Tubulin-specific chaperone A offers a binder a largely helical surface where charged, polar and nonpolar side chains lie close together. The chemical problem is to cover the nonpolar patches without stranding the polar groups between them.

Target sequence: MPPPSQLAIATSSVNRLLKEEASYHKELEQEEAKVQALKDKIDAGSEDENATYMLKQQQTALEQTKAVFEPLRQNIATAVEKLEEQLAVSEQLNAPQEQVQQAKETLAKGKATQTDA

Starting nanobody (VHH): QVQLVESGGGLVQPGGSLRLSCAASGFNFEEYNMNWVRQPPGKGLEWVSGIFVFKGLITYADSVEGRFTIIRDNDKKMVYLQMTSLKTEDTAVYYCAREGGFSSSDYDFGLQVEGQGTQVTVSS

Numbering runs sequentially along each chain and follows no antibody scheme. All mutations are in the binder. Every structure and binding effect here comes from computation, not measurement.

## Mutant 1: F54M

Looking at F54M, the predicted binding verdict is neutral. F54, in CDR2, rests against target Y24 and V68. Methionine keeps the V68 contact and meets Y24 through a backbone hydrogen bond, so a long, flexible nonpolar chain seems an adequate substitute. The starting sequence remains the working design.

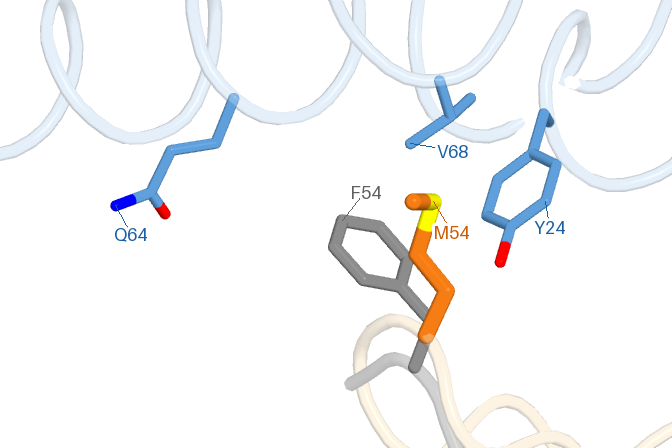
F54M beside target Y24, Q64 and V68, with the old side chain gray, the new one orange and target residues blue. Here and below, any dashes link polar atoms that lie close in one sampled model; the discussion ignores those that don't recur across predictions.

## Mutant 2: L111I

In silico, L111I should lower affinity for the target. L111, in CDR3, lies against target S12, S13 and R16, with a backbone hydrogen bond to S13. Isoleucine branches nearer the backbone and may fit poorly here, though the mutant has no reliable pose to show this. L111 stays.

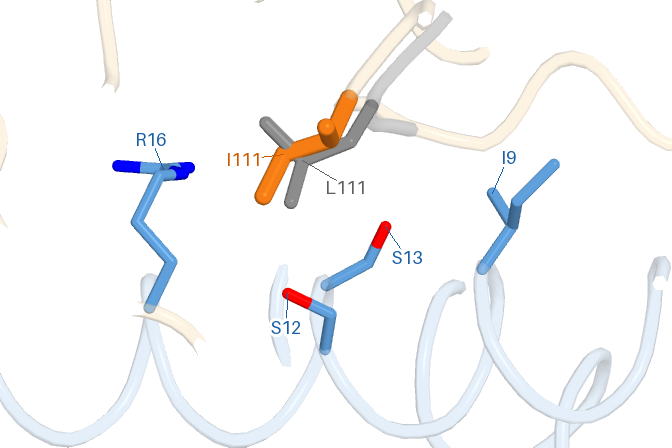
L111I with target I9, S12, S13 and R16.

## Mutant 3: E99R

Note on E99R: it is predicted to weaken affinity. E99, at the base of CDR3, forms a salt bridge with target R16. The mutant's placement is uncertain, but reversing the charge plausibly turns attraction into repulsion. E99 stays.

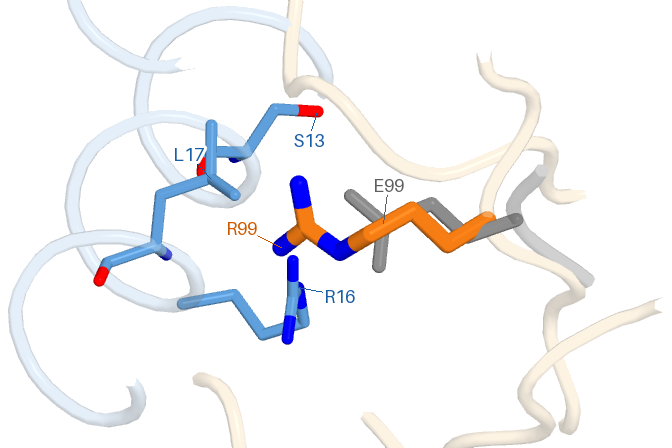
E99R laid onto the earlier design's pose, near target S13, R16 and L17.

## Mutant 4: F102V

Under F102V, modelled binding to the target is preserved. F102, in CDR3, covers the nonpolar target residues V68, P71 and L72. The valine mutant cannot be placed with confidence, so contacts do not explain why losing the ring is tolerated. The working design is unchanged.

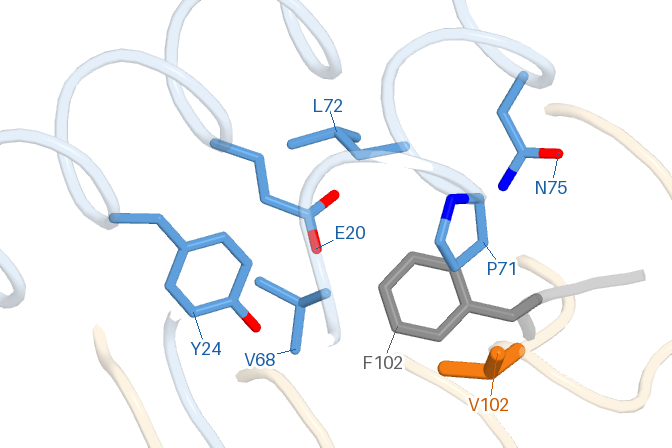
F102V with target V68, P71, L72 and N75.

## Mutant 5: F102S+L111V

F102S+L111V leaves the nanobody a weaker predicted binder. Serine removes the ring from target V68, P71 and L72, while valine shortens the side chain facing target S12, S13 and R16. Lost packing is a likely cause, but the pose is unresolved and the two effects cannot be separated. Neither mutation is kept.

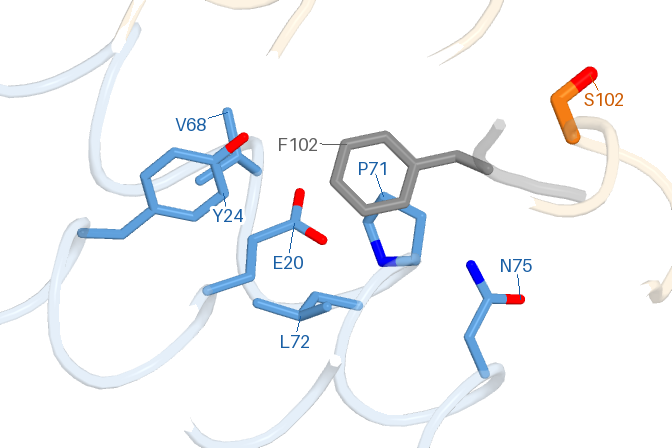
F102S with target V68, P71, L72 and N75.

## Mutant 6: K55L+F109L

Computed binding with K55L+F109L worsens. K55, in CDR2, forms salt bridges with target E27 and E31 and hydrogen-bonds to T65. F109, in CDR3, leans on target N75, T78, A79 and K82. Leucine supplies neither the charge nor the broad ring, and with no dependable pose, either loss could be responsible. Both mutations are dropped.

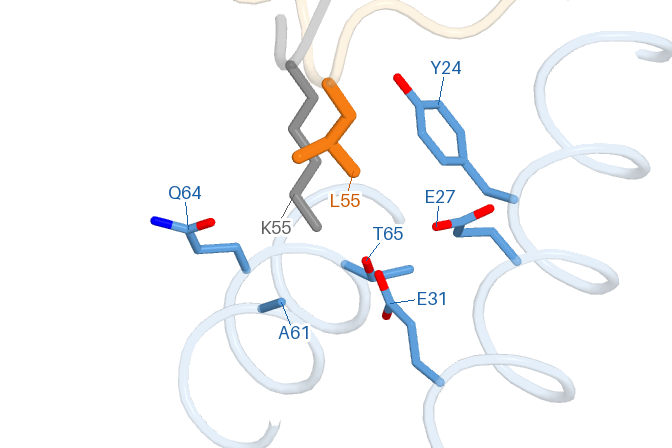
K55L with target E27, E31 and T65.

## Mutant 7: F54Y+F109M

For F54Y+F109M, the predicted verdict is unfavorable. Tyrosine adds a hydroxyl to the ring that meets target Y24 and V68, and methionine replaces the ring lying along target N75, T78, A79 and K82. No trustworthy pose emerges, so the cause remains open. The starting sequence stands.

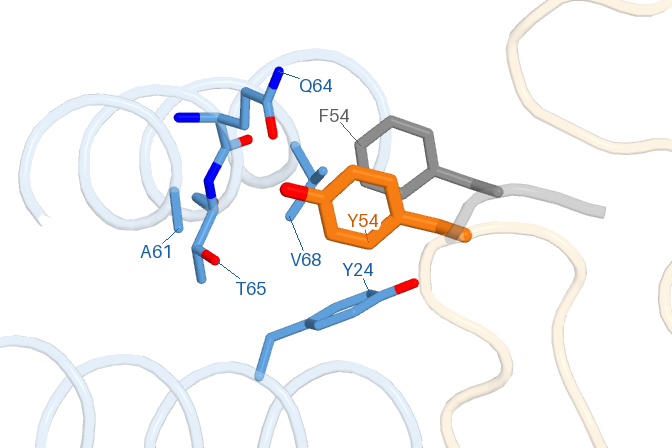
F54Y with target Y24, Q64, T65 and V68.

## Mutant 8: L57K+F102Y

In silico, L57K+F102Y should raise affinity. L57, in CDR2, touches only target Y24. Lysine keeps that contact, packs against and hydrogen-bonds to target S23, and forms a salt bridge with E27. The ring at 102 moves from target V68, P71 and L72 to L17, N75 and A79, while binder F109 loses target N75.

Lysine's long stem and positive tip seem suited to an aromatic residue beside an acid, but the gain belongs to the pair. This mutant becomes the working design.

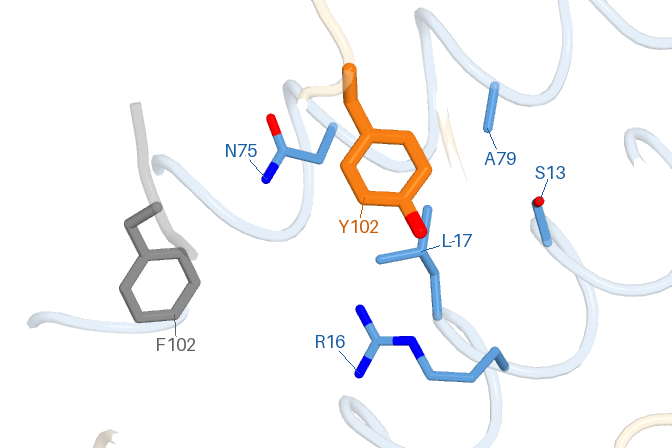
F102Y near target L17, N75 and A79, with the old binder laid onto the new pose.

## Mutant 9: F109L

Note on F109L: expected affinity weakens. F109 spans target T78, A79 and K82, whereas leucine reaches only K82. Binder L111 also loses its packing against target R16. A new backbone hydrogen bond between binder W47 and target S12 apparently fails to compensate, and the mutation is dropped.

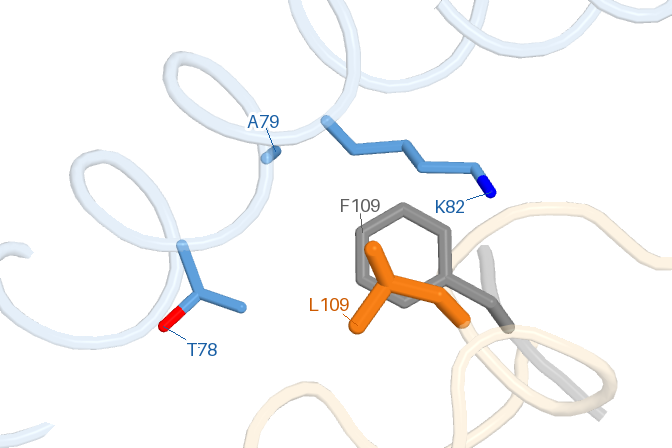
F109L with target T78, A79 and K82.

## Mutant 10: K57E

Under K57E, predicted binding is impaired. The lysine's contacts with target S23, Y24 and E27 disappear, and glutamate puts a negative charge near E27. This single change supports the inference that lysine contributes here. K57 stays.

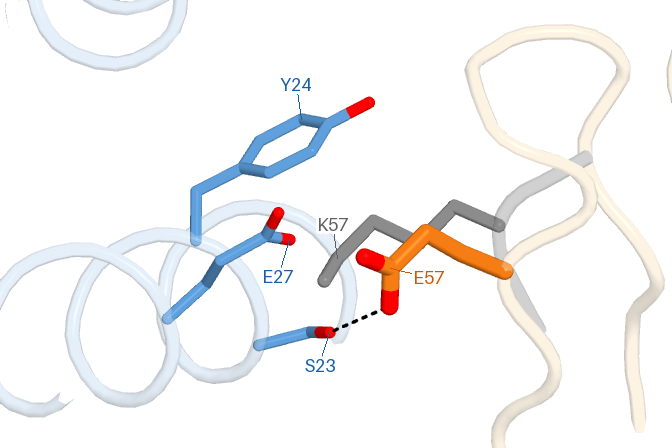
K57E with target S23, Y24 and E27.

## Mutant 11: F52N

F52N leaves the nanobody a far stronger predicted binder. F52, in CDR2, presses a nonpolar ring against charged target R16 and E20. Asparagine hydrogen-bonds to both, probably because its amide can accept from one and donate to the other. Elsewhere, binder K43 gains a salt bridge with target E98, and binder L45 loses target S12. N52 joins the working design.

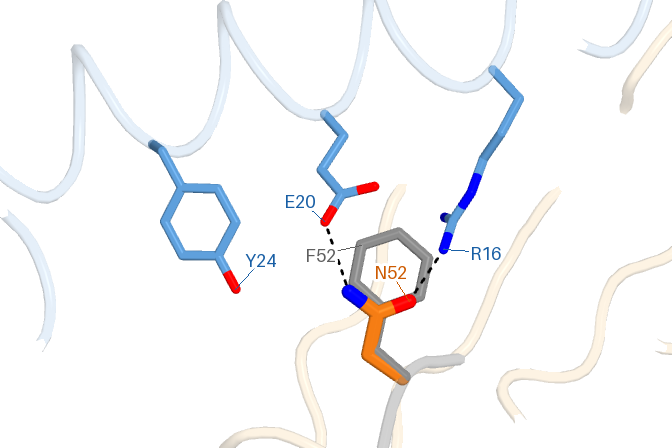
F52N with target R16, E20 and Y24.

## Mutant 12: F54S

Modelled binding with F54S worsens sharply. Packing against target Y24 and V68 is lost, and serine finds no lasting partner. The salt bridges from binder K55 to target E27 and E31 also go, as does that from binder K43 to target E98. The ring may therefore help position its neighbor. F54 stays.

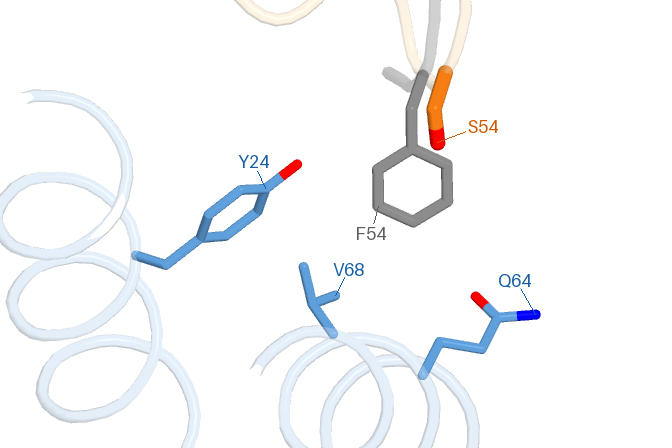
F54S with target Y24, Q64 and V68.

## Mutant 13: F54I

Looking at F54I, the computed verdict is unfavorable. Isoleucine is nonpolar, yet it holds neither target Y24 nor V68. Since methionine is tolerated in the starting sequence, reach and shape seem to matter beyond hydrophobicity. The working design is unchanged.

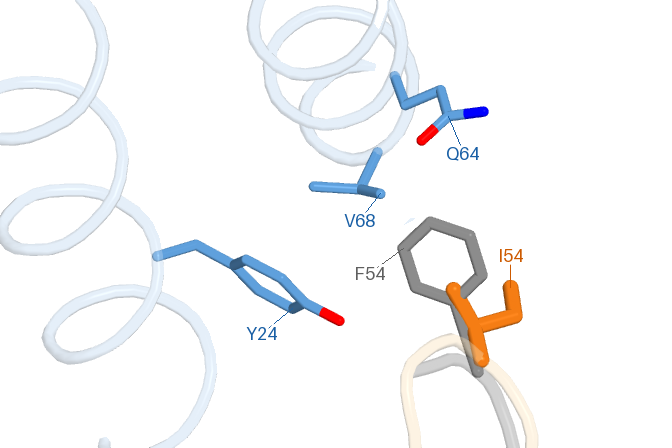
F54I with target Y24, Q64 and V68.

## Mutant 14: N52Y+Y102F

In silico, N52Y+Y102F should lower affinity greatly. Y52 lies against target R16 and E20 but hydrogen-bonds only to R16. F102 keeps target N75, trades L17 and A79 for P71 and L72, and loses a backbone hydrogen bond to T78.

Binder K43 loses its bridge to target E98, and binder L111 its packing against target R16. New contacts from binder L45 to target S12 and binder F109 to target N75 seem insufficient to offset this. Neither mutation can be blamed alone, and neither is kept.

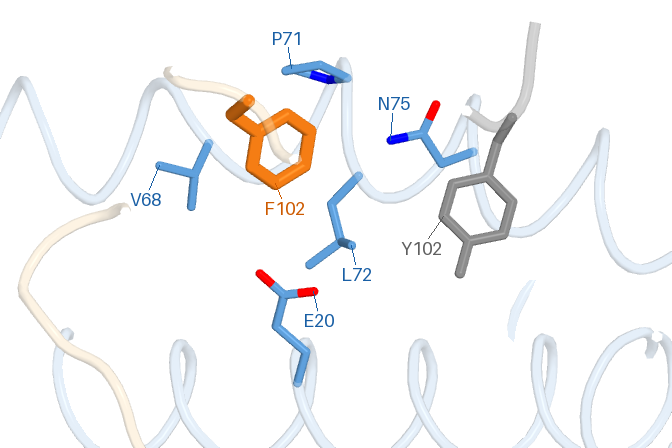
Y102F near target P71, L72 and N75, with the old binder laid onto the new pose.

## Mutant 15: F109V

Note on F109V: predicted affinity improves. Where the ring covers target T78, A79 and K82, valine sits against N75 and T78 and makes a backbone hydrogen bond to K82. Binder G101 and W47 gain backbone hydrogen bonds to target N75 and S12 respectively, and binder L45 regains S12. Binder Y102 gives up target N75, T78 and A79.

The compact side chain may let the loop settle differently. Shrinking alone is no explanation, since leucine fares worse than phenylalanine, albeit in a design without N52. V109 is carried forward.

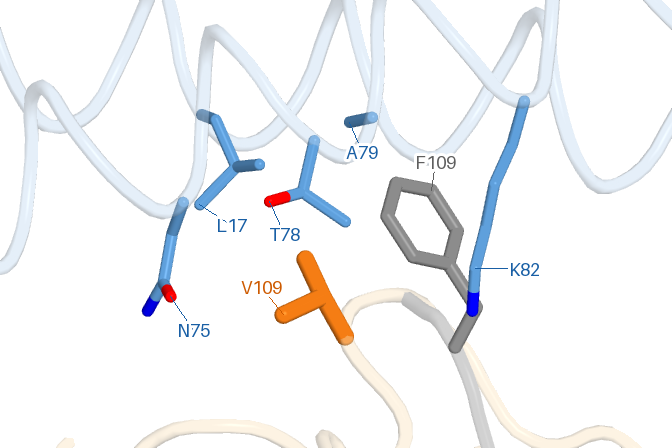
F109V near target N75, T78, A79 and K82, with the old binder laid onto the new pose.

## Mutant 16: G110Y

Under G110Y, computed binding is severely impaired. G110, in CDR3, only grazes target S13. Tyrosine reaches target A10 and K82, but binder N35 and T59 lose their hydrogen bonds to target R16. The added bulk probably shifts the interface, at a cost that outweighs moving binder E99 away from the like charge of target E20. G110 stays.

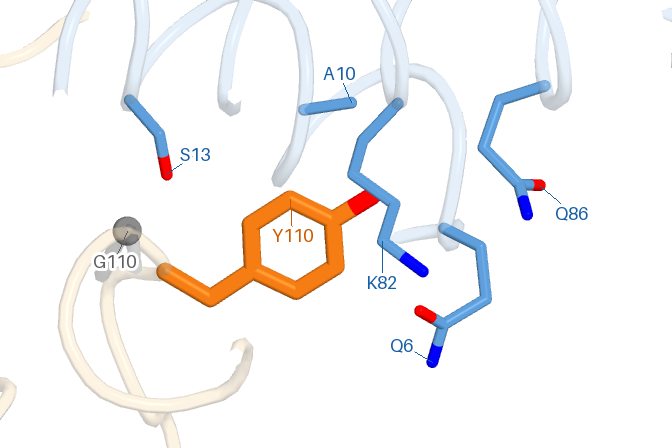
G110Y with target A10, S13 and K82.

## What this target wants

The best design overall is mutant 15, which carries F52N+L57K+F102Y+F109V and is predicted to bind far better than the start.

Final sequence: QVQLVESGGGLVQPGGSLRLSCAASGFNFEEYNMNWVRQPPGKGLEWVSGINVFKGKITYADSVEGRFTIIRDNDKKMVYLQMTSLKTEDTAVYYCAREGGYSSSDYDVGLQVEGQGTQVTVSS

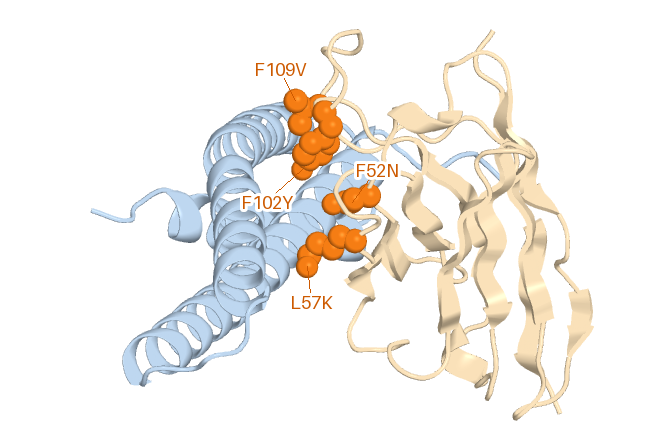
The whole final complex, with the target pale blue, the binder pale orange and the side chains that differ from the start as orange spheres.

The predictions favor polar partners around target R16: an acid at binder 99 and a small amide at 52 that also reaches target E20. They favor lysine at 57 facing target E27. Binder K55 bridges target E27 and E31, though it is never changed alone. Binder L45 and W47 pack along the target's first helix and remain untested.

Position 54 does best with phenylalanine or methionine, which reach target Y24 and V68. In CDR3, the favored set is valine at 109, glycine at 110 and leucine at 111, with tyrosine at 102 supported only in combination.

The predictions disfavor charge reversal at 57 or 99, serine or isoleucine at 54, leucine at 109, isoleucine at 111, and aromatic bulk at 52 or 110.